# A minibinder for the helical face of sigma-70

A phenylalanine flanked by tyrosines marks this site on RNA polymerase subunit sigma-70 from Paenibacillus. Beside these rings lie aliphatic side chains, with charged residues around the edge.

Target sequence: MKPNITHEQVLRILSGDQVAFTAFYEENRDMLYYQAYRFLKHREDAEDVVQEAYIRIYLNLHTYNFSCRINTWMKRIVKNLCIDRVRRNKSKPHYSIDEQNSEGSNFILETLSDGEKTPDQQVVDNEESKRVLHLVKTMPDQYKNVFLLRFFSDYSLIEIADNLSMEVNTVKSRIFRGRAYLRRKYRVS

Starting binder, 85 residues: SEELIRKIVAKAKEVMRENVKELVELKKEVQSYKFKVEGKNYKLFAIAKEEDGKIMFLAMVWEIDKNGNQRFVVKFQIELEELLQ

Backbone model:
Amino acid sequence: MKPNITHEQVLRILSGDQVAFTAFYEENRDMLYYQAYRFLKHREDAEDVVQEAYIRIYLNLHTYNFSCRINTWMKRIVKNLCIDRVRRNKSKPHYSIDEQNSEGSNFILETLSDGEKTPDQQVVDNEESKRVLHLVKTMPDQYKNVFLLRFFSDYSLIEIADNLSMEVNTVKSRIFRGRAYLRRKYRVS
Amino acid sequence: SEELIRKIVAKAKEVMRENVKELVELKKEVQSYKFKVEGKNYKLFAIAKEEDGKIMFLAMVWEIDKNGNQRFVVKFQIELEELLQ
């Protein structure tokens, strides 16, 4: 299975099916929120970005051609909105620094999802994906970046290895240990 | 309920009509507005775009609870001519 959405689901949403759109929204909202929050570090801003993103996703859904996963396509829309919001905030009067090209708000744009390649087709496990997205913010940093790329950006293991400059076996080990961390942390006594 | 959703849509259209100049002047930019229906708070996100010489609006509405949690309510589209009626 290549994309995590089918042609039928896309057509139902485009035909005005509110139930299909609501399910699509709720299935993907947390993933998009965490990506926006990672950029913006502000809850209200991240929520607004996600809501604006869903308007733009709906307007442009007819252009989605299944050459990448829907998650990757949506994440690019969110990333662009986050970048735009950061740029507008920087142009507030007190902070028009003509700098140095700070690499574009470097603390926000240094996430690994910045300029990343579209991942190969990978089926996202819906149950684990939702749980991992909810818990990823509590993970130690050594696992966090790998999990963000895997579940926020739908990157393949090879693409993660390339982006983090590590070997694929190291990526596999971090996914394995990160999953073990999540199971242990949420085990009820 | 269907009746509450109809009231929410009607109020959202009223807000859009009251702000139609801004929506049309800032085509392709998402605008947001807050409104109330039956004591509950809602946030309208709307965008105007031009296709084939017609101006269309896409709108989405979320309910905002007292804790700031947001729940999707409805989406709709409307042409400028219909909105102004």
């Amino acid at each position: 299975m290549k994309p995590n959405i089918t042609h039928e689901q896309v057509l139902r949403i485009l035909s005005g099916d509110q139930v299909a759109f609501t399910a699509f929204y709720e299935e993907n909202r947390d993933m998009l929120y965490y990506q926006a929050y990672r950029f913006l570090k502000h809850r209200e801003d991240a929520e607004d970005v996600v809501q604006e993103a869903y308007i733009r996703i709906y307007l442009n859904l007819h252009t989605y051609n299944f050459s990448c996963r829907i998650n990757t396509w949506m994440k690019r829309i969110v990333k662009n909105l986050c970048i735009d919001r950061v740029r507008r905030n920087k142009s507030k009067p007190h902070y028009s620094i003509d700098e140095q090209n700070s690499e574009g708000s470097n603390f926000i744009l240094e996430t690994l999802s910045d300029g990343e390649k579209t991942p190969d087709q990978q089926v996202v496990d819906n149950e684990e994906s939702k749980r991992v997205l909810h818990l990823v913010k509590t993970m130690p940093d050594q696992y966090k970046n790998v999990f963000l790329l895997r579940f926020f950006s739908d990157y393949s293991l090879i693409e993660i290895a390339d982006n983090l400059s590590m070997e694929v076996n190291t990526v596999k080990s971090r996914i394995f240990r990160g999953r073990a961390y999540l199971r242990r942390k949420y085990r009820v006594s | 309920s269907e009746e509450l959703i109809r009231k929410i849509v009607a109020k959202a259209k009223e807000v859009m009509r009251e702000n139609v100049k801004e929506l049309v002047e800032l085509k392709k930019e998402v605008q947001s507005y807050k409104f109330k229906v039956e004591g509950k708070n809602y946030k309208l996100f709307a965008i105007a775009k031009e296709e084939d010489g017609k101006i269309m609006f896409l709108a989405m509405v979320w309910e905002i609870d007292k804790n700031g949690n947001q729940r999707f309510v409805v989406k709709f589209q409307i042409e400028l001519e219909e909105l102004l009626q």

The binder lays its strands across the target's helices, covering that phenylalanine, Phe21, along with Tyr25, Tyr54, Ile55, Tyr58 and Leu59. Each variant makes one substitution in the binder and is compared with the current lead, the best design so far. All structures and effects described here are model-based predictions, untested by experiment.

## Strand 4, from the rim to the aromatic patch

What does G68M do to complex formation with the target?

Result: It is predicted to leave complex formation about the same. Gly68 only grazes the target's Arg43 and Glu47, and the much longer methionine does no more. The starting design remains the lead.

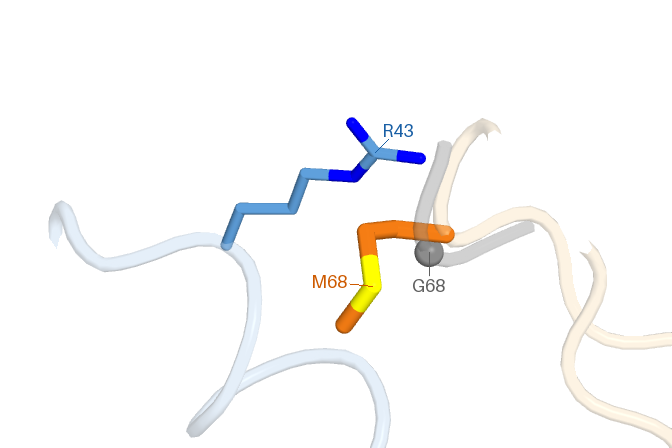
G68M near target Arg43, with the old side chain gray, the new one orange and target residues blue. In every panel, a dashed line is a polar contact in that particular model; the text follows the consensus of the predictions, so the two can differ.

If G68S were made instead, would binding suffer?

Result: No, predicted binding improves, and this variant becomes the lead. Ser68 merely brushes the target's Glu47, so the contacts do not explain the gain.

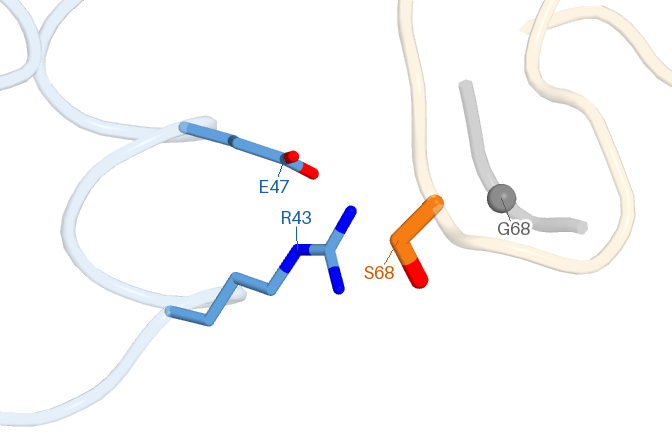
G68S beside target Arg43 and Glu47.

Is the F72S variant a better binder than the current lead?

Result: No, it is predicted to be far worse. Phe72 rests against the target's Phe21, Thr22 and Tyr25, whereas with serine the binder cannot be placed reliably. A small polar side chain probably leaves this aromatic patch uncovered.

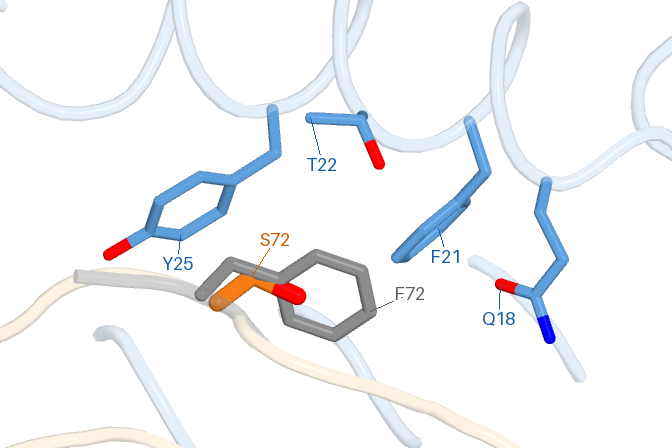
F72S laid onto the earlier pose, with target Gln18, Phe21, Thr22 and Tyr25.

## Strand 2 at the acidic edge

How does K43T affect complex formation?

Result: Complex formation is predicted to be disfavoured. Lys43 forms a salt bridge with the target's Asp48. Threonine, short and uncharged, keeps no lasting contact with the target, and the missing bridge is the likely cost.

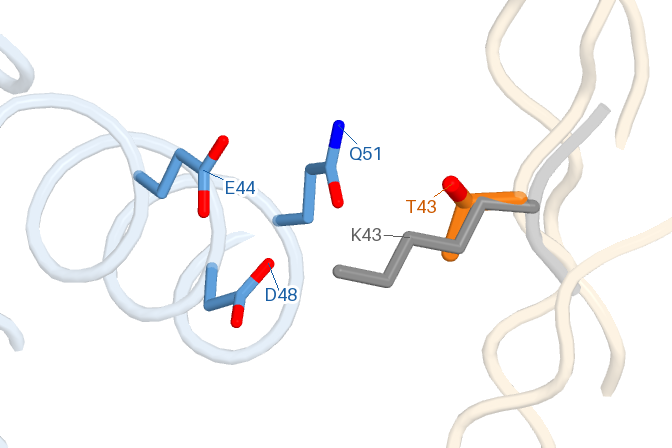
K43T facing target Glu44, Asp48 and Gln51.

Would binding suffer with K43E?

Result: Yes, predicted binding suffers greatly. The model finds no dependable arrangement for the complex. Threonine only removes the attraction to Asp48, while glutamate presumably turns it into repulsion, which would explain the larger penalty. Lys43 stays.

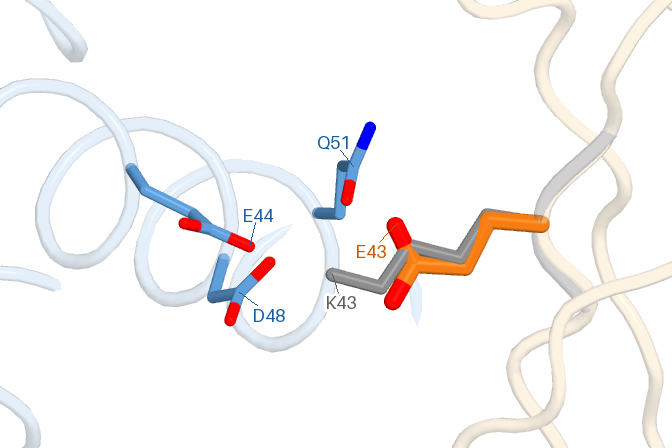
K43E laid onto the earlier pose, with target Glu44, Asp48 and Gln51.

## Around the target's Tyr58

Suppose someone claims that Q77E makes a better binder. Do you agree?

Result: Agree, it is predicted to bind better, and the new lead carries both G68S and Q77E. On strand 4, glutamine and glutamate alike just skim the target's Tyr58. The added negative charge may suit the target's arginines, but no new contact in this variant shows that.

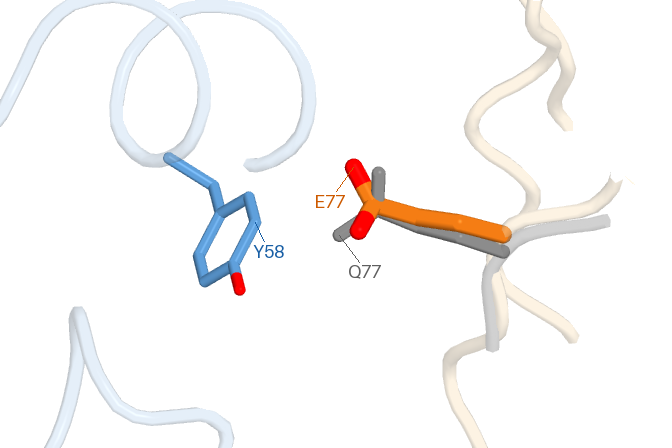
Q77E next to target Tyr58.

What would you expect of L58N, on strand 3?

Result: Complex formation is predicted to be strongly disfavoured. The binder's Leu58 nestles among the target's Ile55, Tyr58 and Leu59. Asparagine keeps only Leu59, and the binder's Phe45 also loses Ile55. An amide is similar in size to leucine but needs hydrogen-bond partners, which this greasy surface probably cannot supply.

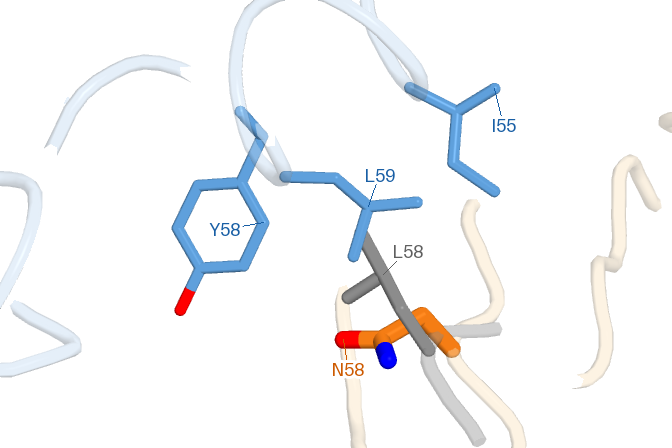
L58N among target Ile55, Tyr58 and Leu59.

## The aromatic patch and an outer loop

If F72Y were made, would binding suffer?

Result: Yes, binding is expected to weaken. Tyrosine keeps the target's Phe21 and Tyr25 and adds a hydrogen bond to Gln18, but gives up Thr22. Elsewhere, binder Phe45 gains contact with Glu52, and binder Gln70 settles against Gln51. These additions do not compensate, perhaps because the hydroxyl shifts the ring from its best position.

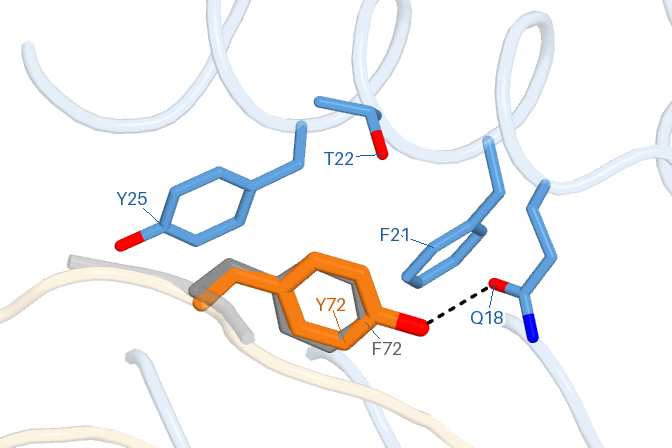
F72Y with target Gln18, Phe21, Thr22 and Tyr25.

Does E29M, in a binder loop, beat the current lead?

Result: No, the prediction is for poorer binding. Both glutamate and methionine make only glancing contact with the target's Arg56, so the contacts offer no clear reason. Losing a negative charge near that arginine is one possibility.

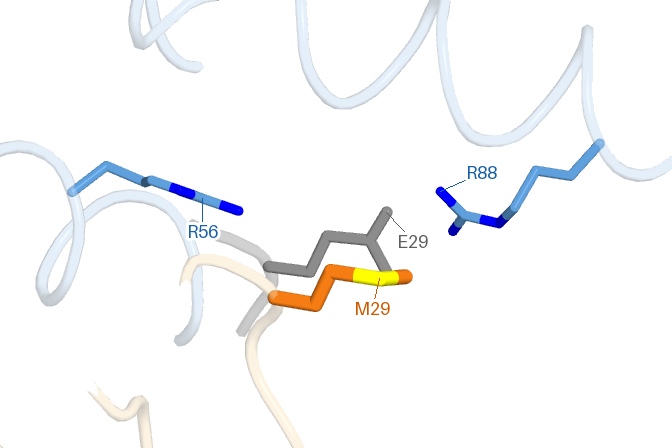
E29M near target Arg56 and Arg88.

## The centre of the site and strand 4

How does complex formation respond to M60I?

Result: It is predicted to be heavily disfavoured. From strand 3, Met60 reaches the target's Phe21, Tyr54, Ile55 and Tyr58; with isoleucine, no convincing complex emerges. Both are hydrophobic, so shape probably matters: methionine is long and flexible, while isoleucine is shorter and branches beside the backbone.

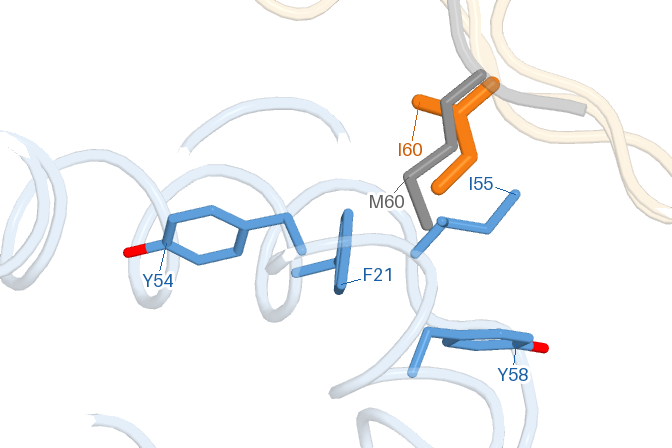
M60I amid target Phe21, Tyr54, Ile55 and Tyr58.

Would N69W harm binding?

Result: Yes, severely, according to the prediction. Asn69 makes a hydrogen bond with the target's Arg43, and the tryptophan variant has no trustworthy docked position. The bulky ring likely forfeits that bond and may crowd the neighbouring target surface.

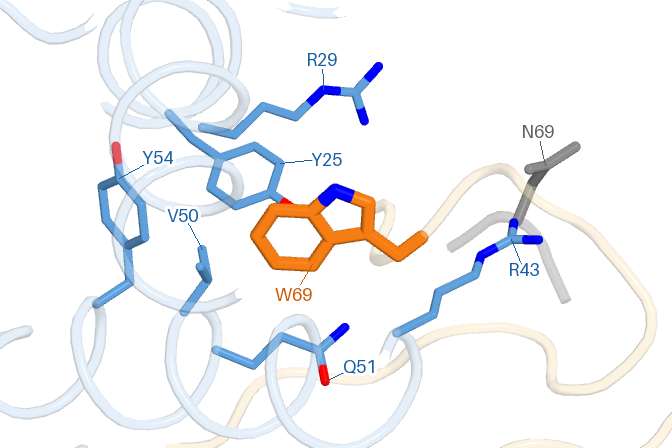
N69W laid onto the earlier pose, with target residues including Tyr25, Arg43 and Gln51.

Is it fair to claim that K75F binds better than the current lead?

Result: Yes, its computed binding is better, and K75F joins G68S and Q77E in the lead. Lys75 lies against the target's Phe21 and Tyr58, with a backbone hydrogen bond to Gln18. Phenylalanine preserves all of this and also presses against Gly16 and Gln18. A broad ring seems to cover this corner more fully than a thin chain.

Other binder residues gain too: Lys43 hydrogen-bonds to Gln51, Phe45 meets Glu52, and Glu77 touches Arg183.

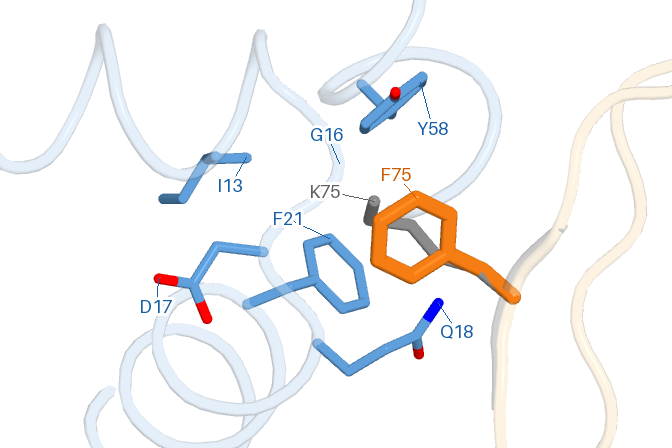
K75F with target residues including Gly16, Gln18, Phe21 and Tyr58.

What happens to complex formation if S68G restores the original glycine?

Result: It is predicted to be essentially unaffected. Ser68 now grazes the target's Arg43, and glycine grazes Arg43 and Glu47. Serine stays in the lead, although its earlier advantage is not apparent in this background.

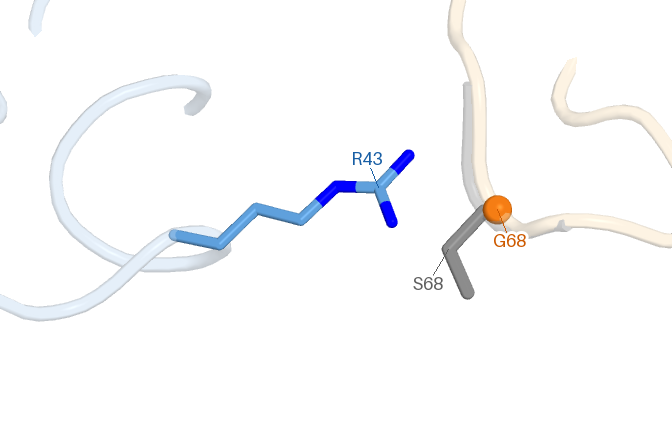
S68G beside target Arg43.

## Near the target's C-terminal arginines

If K49Y were made on strand 2, would binding suffer?

Result: Yes, modelled binding declines. Lys49 leans on the target's Leu59 and Phe176, close to the like-charged Arg179. Tyrosine keeps both contacts and removes that charge. Binder Glu51 even gains salt bridges to Arg179 and Arg183, and Phe75 reaches Asp17.

However, binder Lys28 loses its backbone hydrogen bond to Arg56. The ring may shift the binder unfavourably, though the contacts alone do not settle why the losses outweigh the gains.

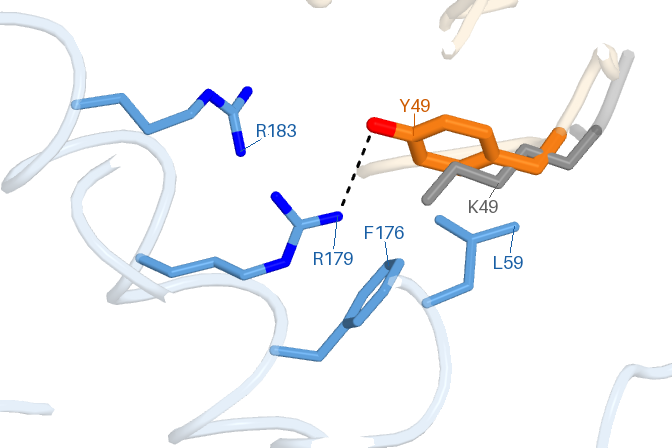
K49Y with target Leu59, Phe176, Arg179 and Arg183.

## Positions facing the target's Phe21

Would you agree that M60H is a better binder than the current lead?

Result: Disagree, it is predicted to bind much worse. Histidine retains the target's Phe21, Tyr54 and Ile55 but misses Tyr58. Binder Phe45 loses Asp48 and Ile55, and Lys43 loses its hydrogen bond to Gln51, although binder Glu51 gains one to Ser173. Like isoleucine, this rigid, polar ring seems unable to follow the pocket as methionine does.

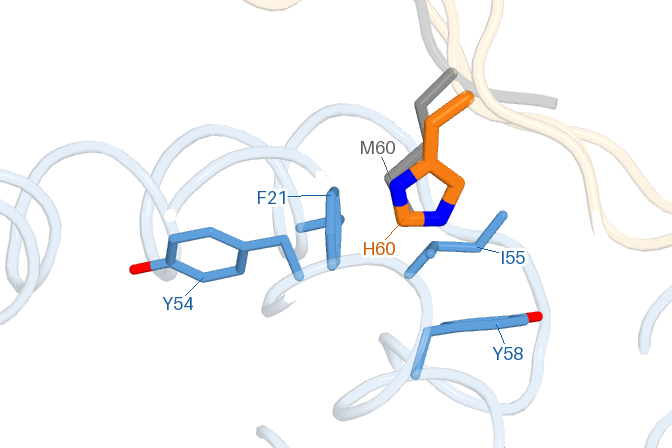
M60H amid target Phe21, Tyr54, Ile55 and Tyr58.

What outcome do you predict for F75I?

Result: Complex formation is predicted to be sharply disfavoured. Isoleucine keeps the target's Phe21 and Tyr58 and the backbone bond to Gln18, but no longer lies against Gly16 or Gln18. Binder Lys43 also loses its bond to Gln51. Since lysine lacks the same contacts, the ring's reach probably matters more than hydrophobicity alone.

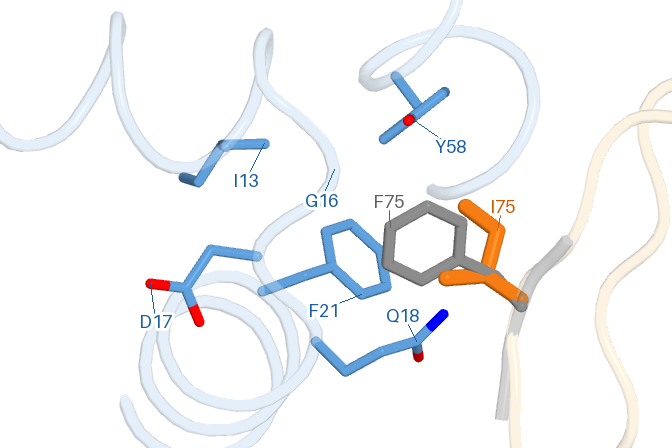
F75I with target residues including Gly16, Gln18, Phe21 and Tyr58.

## The whole interface

The best design carries G68S, Q77E and K75F. It is predicted to bind far better than the starting design, and its interface is modelled with confidence.

Final sequence: SEELIRKIVAKAKEVMRENVKELVELKKEVQSYKFKVEGKNYKLFAIAKEEDGKIMFLAMVWEIDKNSNQRFVVFFEIELEELLQ

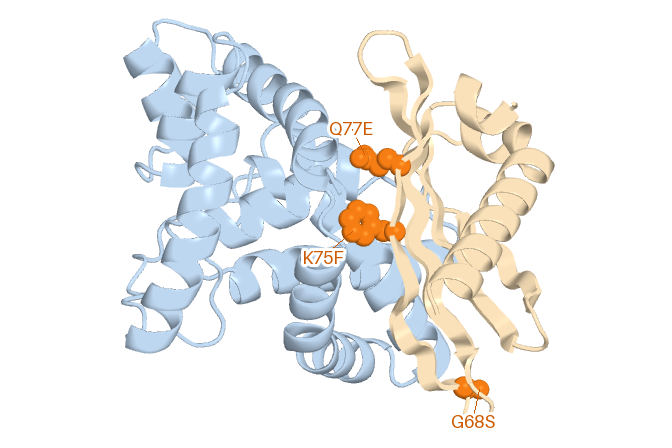
The final complex, with the target pale blue, the binder pale orange and the changed side chains as orange spheres.

So what does this target want? At the centre, the predictions favour nonpolar side chains of particular shapes: flexible methionine at binder position 60, leucine at 58, and phenylalanine at 72 and 75. Together they cover the target's Phe21, Tyr25, Tyr54, Ile55, Tyr58 and Leu59. The binder's Val30, Phe45, Ile47 and Trp62 extend this surface, though no variant tests them.

At the rim, the predictions favour polar partners: binder Lys43 for the target's Asp48, and Asn69 for Arg43. They also favour Glu77, which in the final model forms salt bridges with Arg179 and Arg183. Glu29 and Lys49 are preferred for less certain reasons, while position 68 tolerates glycine, serine or methionine.

The predictions argue against polar residues in the nonpolar core, isoleucine at 60 or 75, a negative charge facing Asp48, and tryptophan at 69. They also caution against trading a good fit for an extra hydrogen bond or salt bridge, as the tyrosines at 72 and 49 suggest.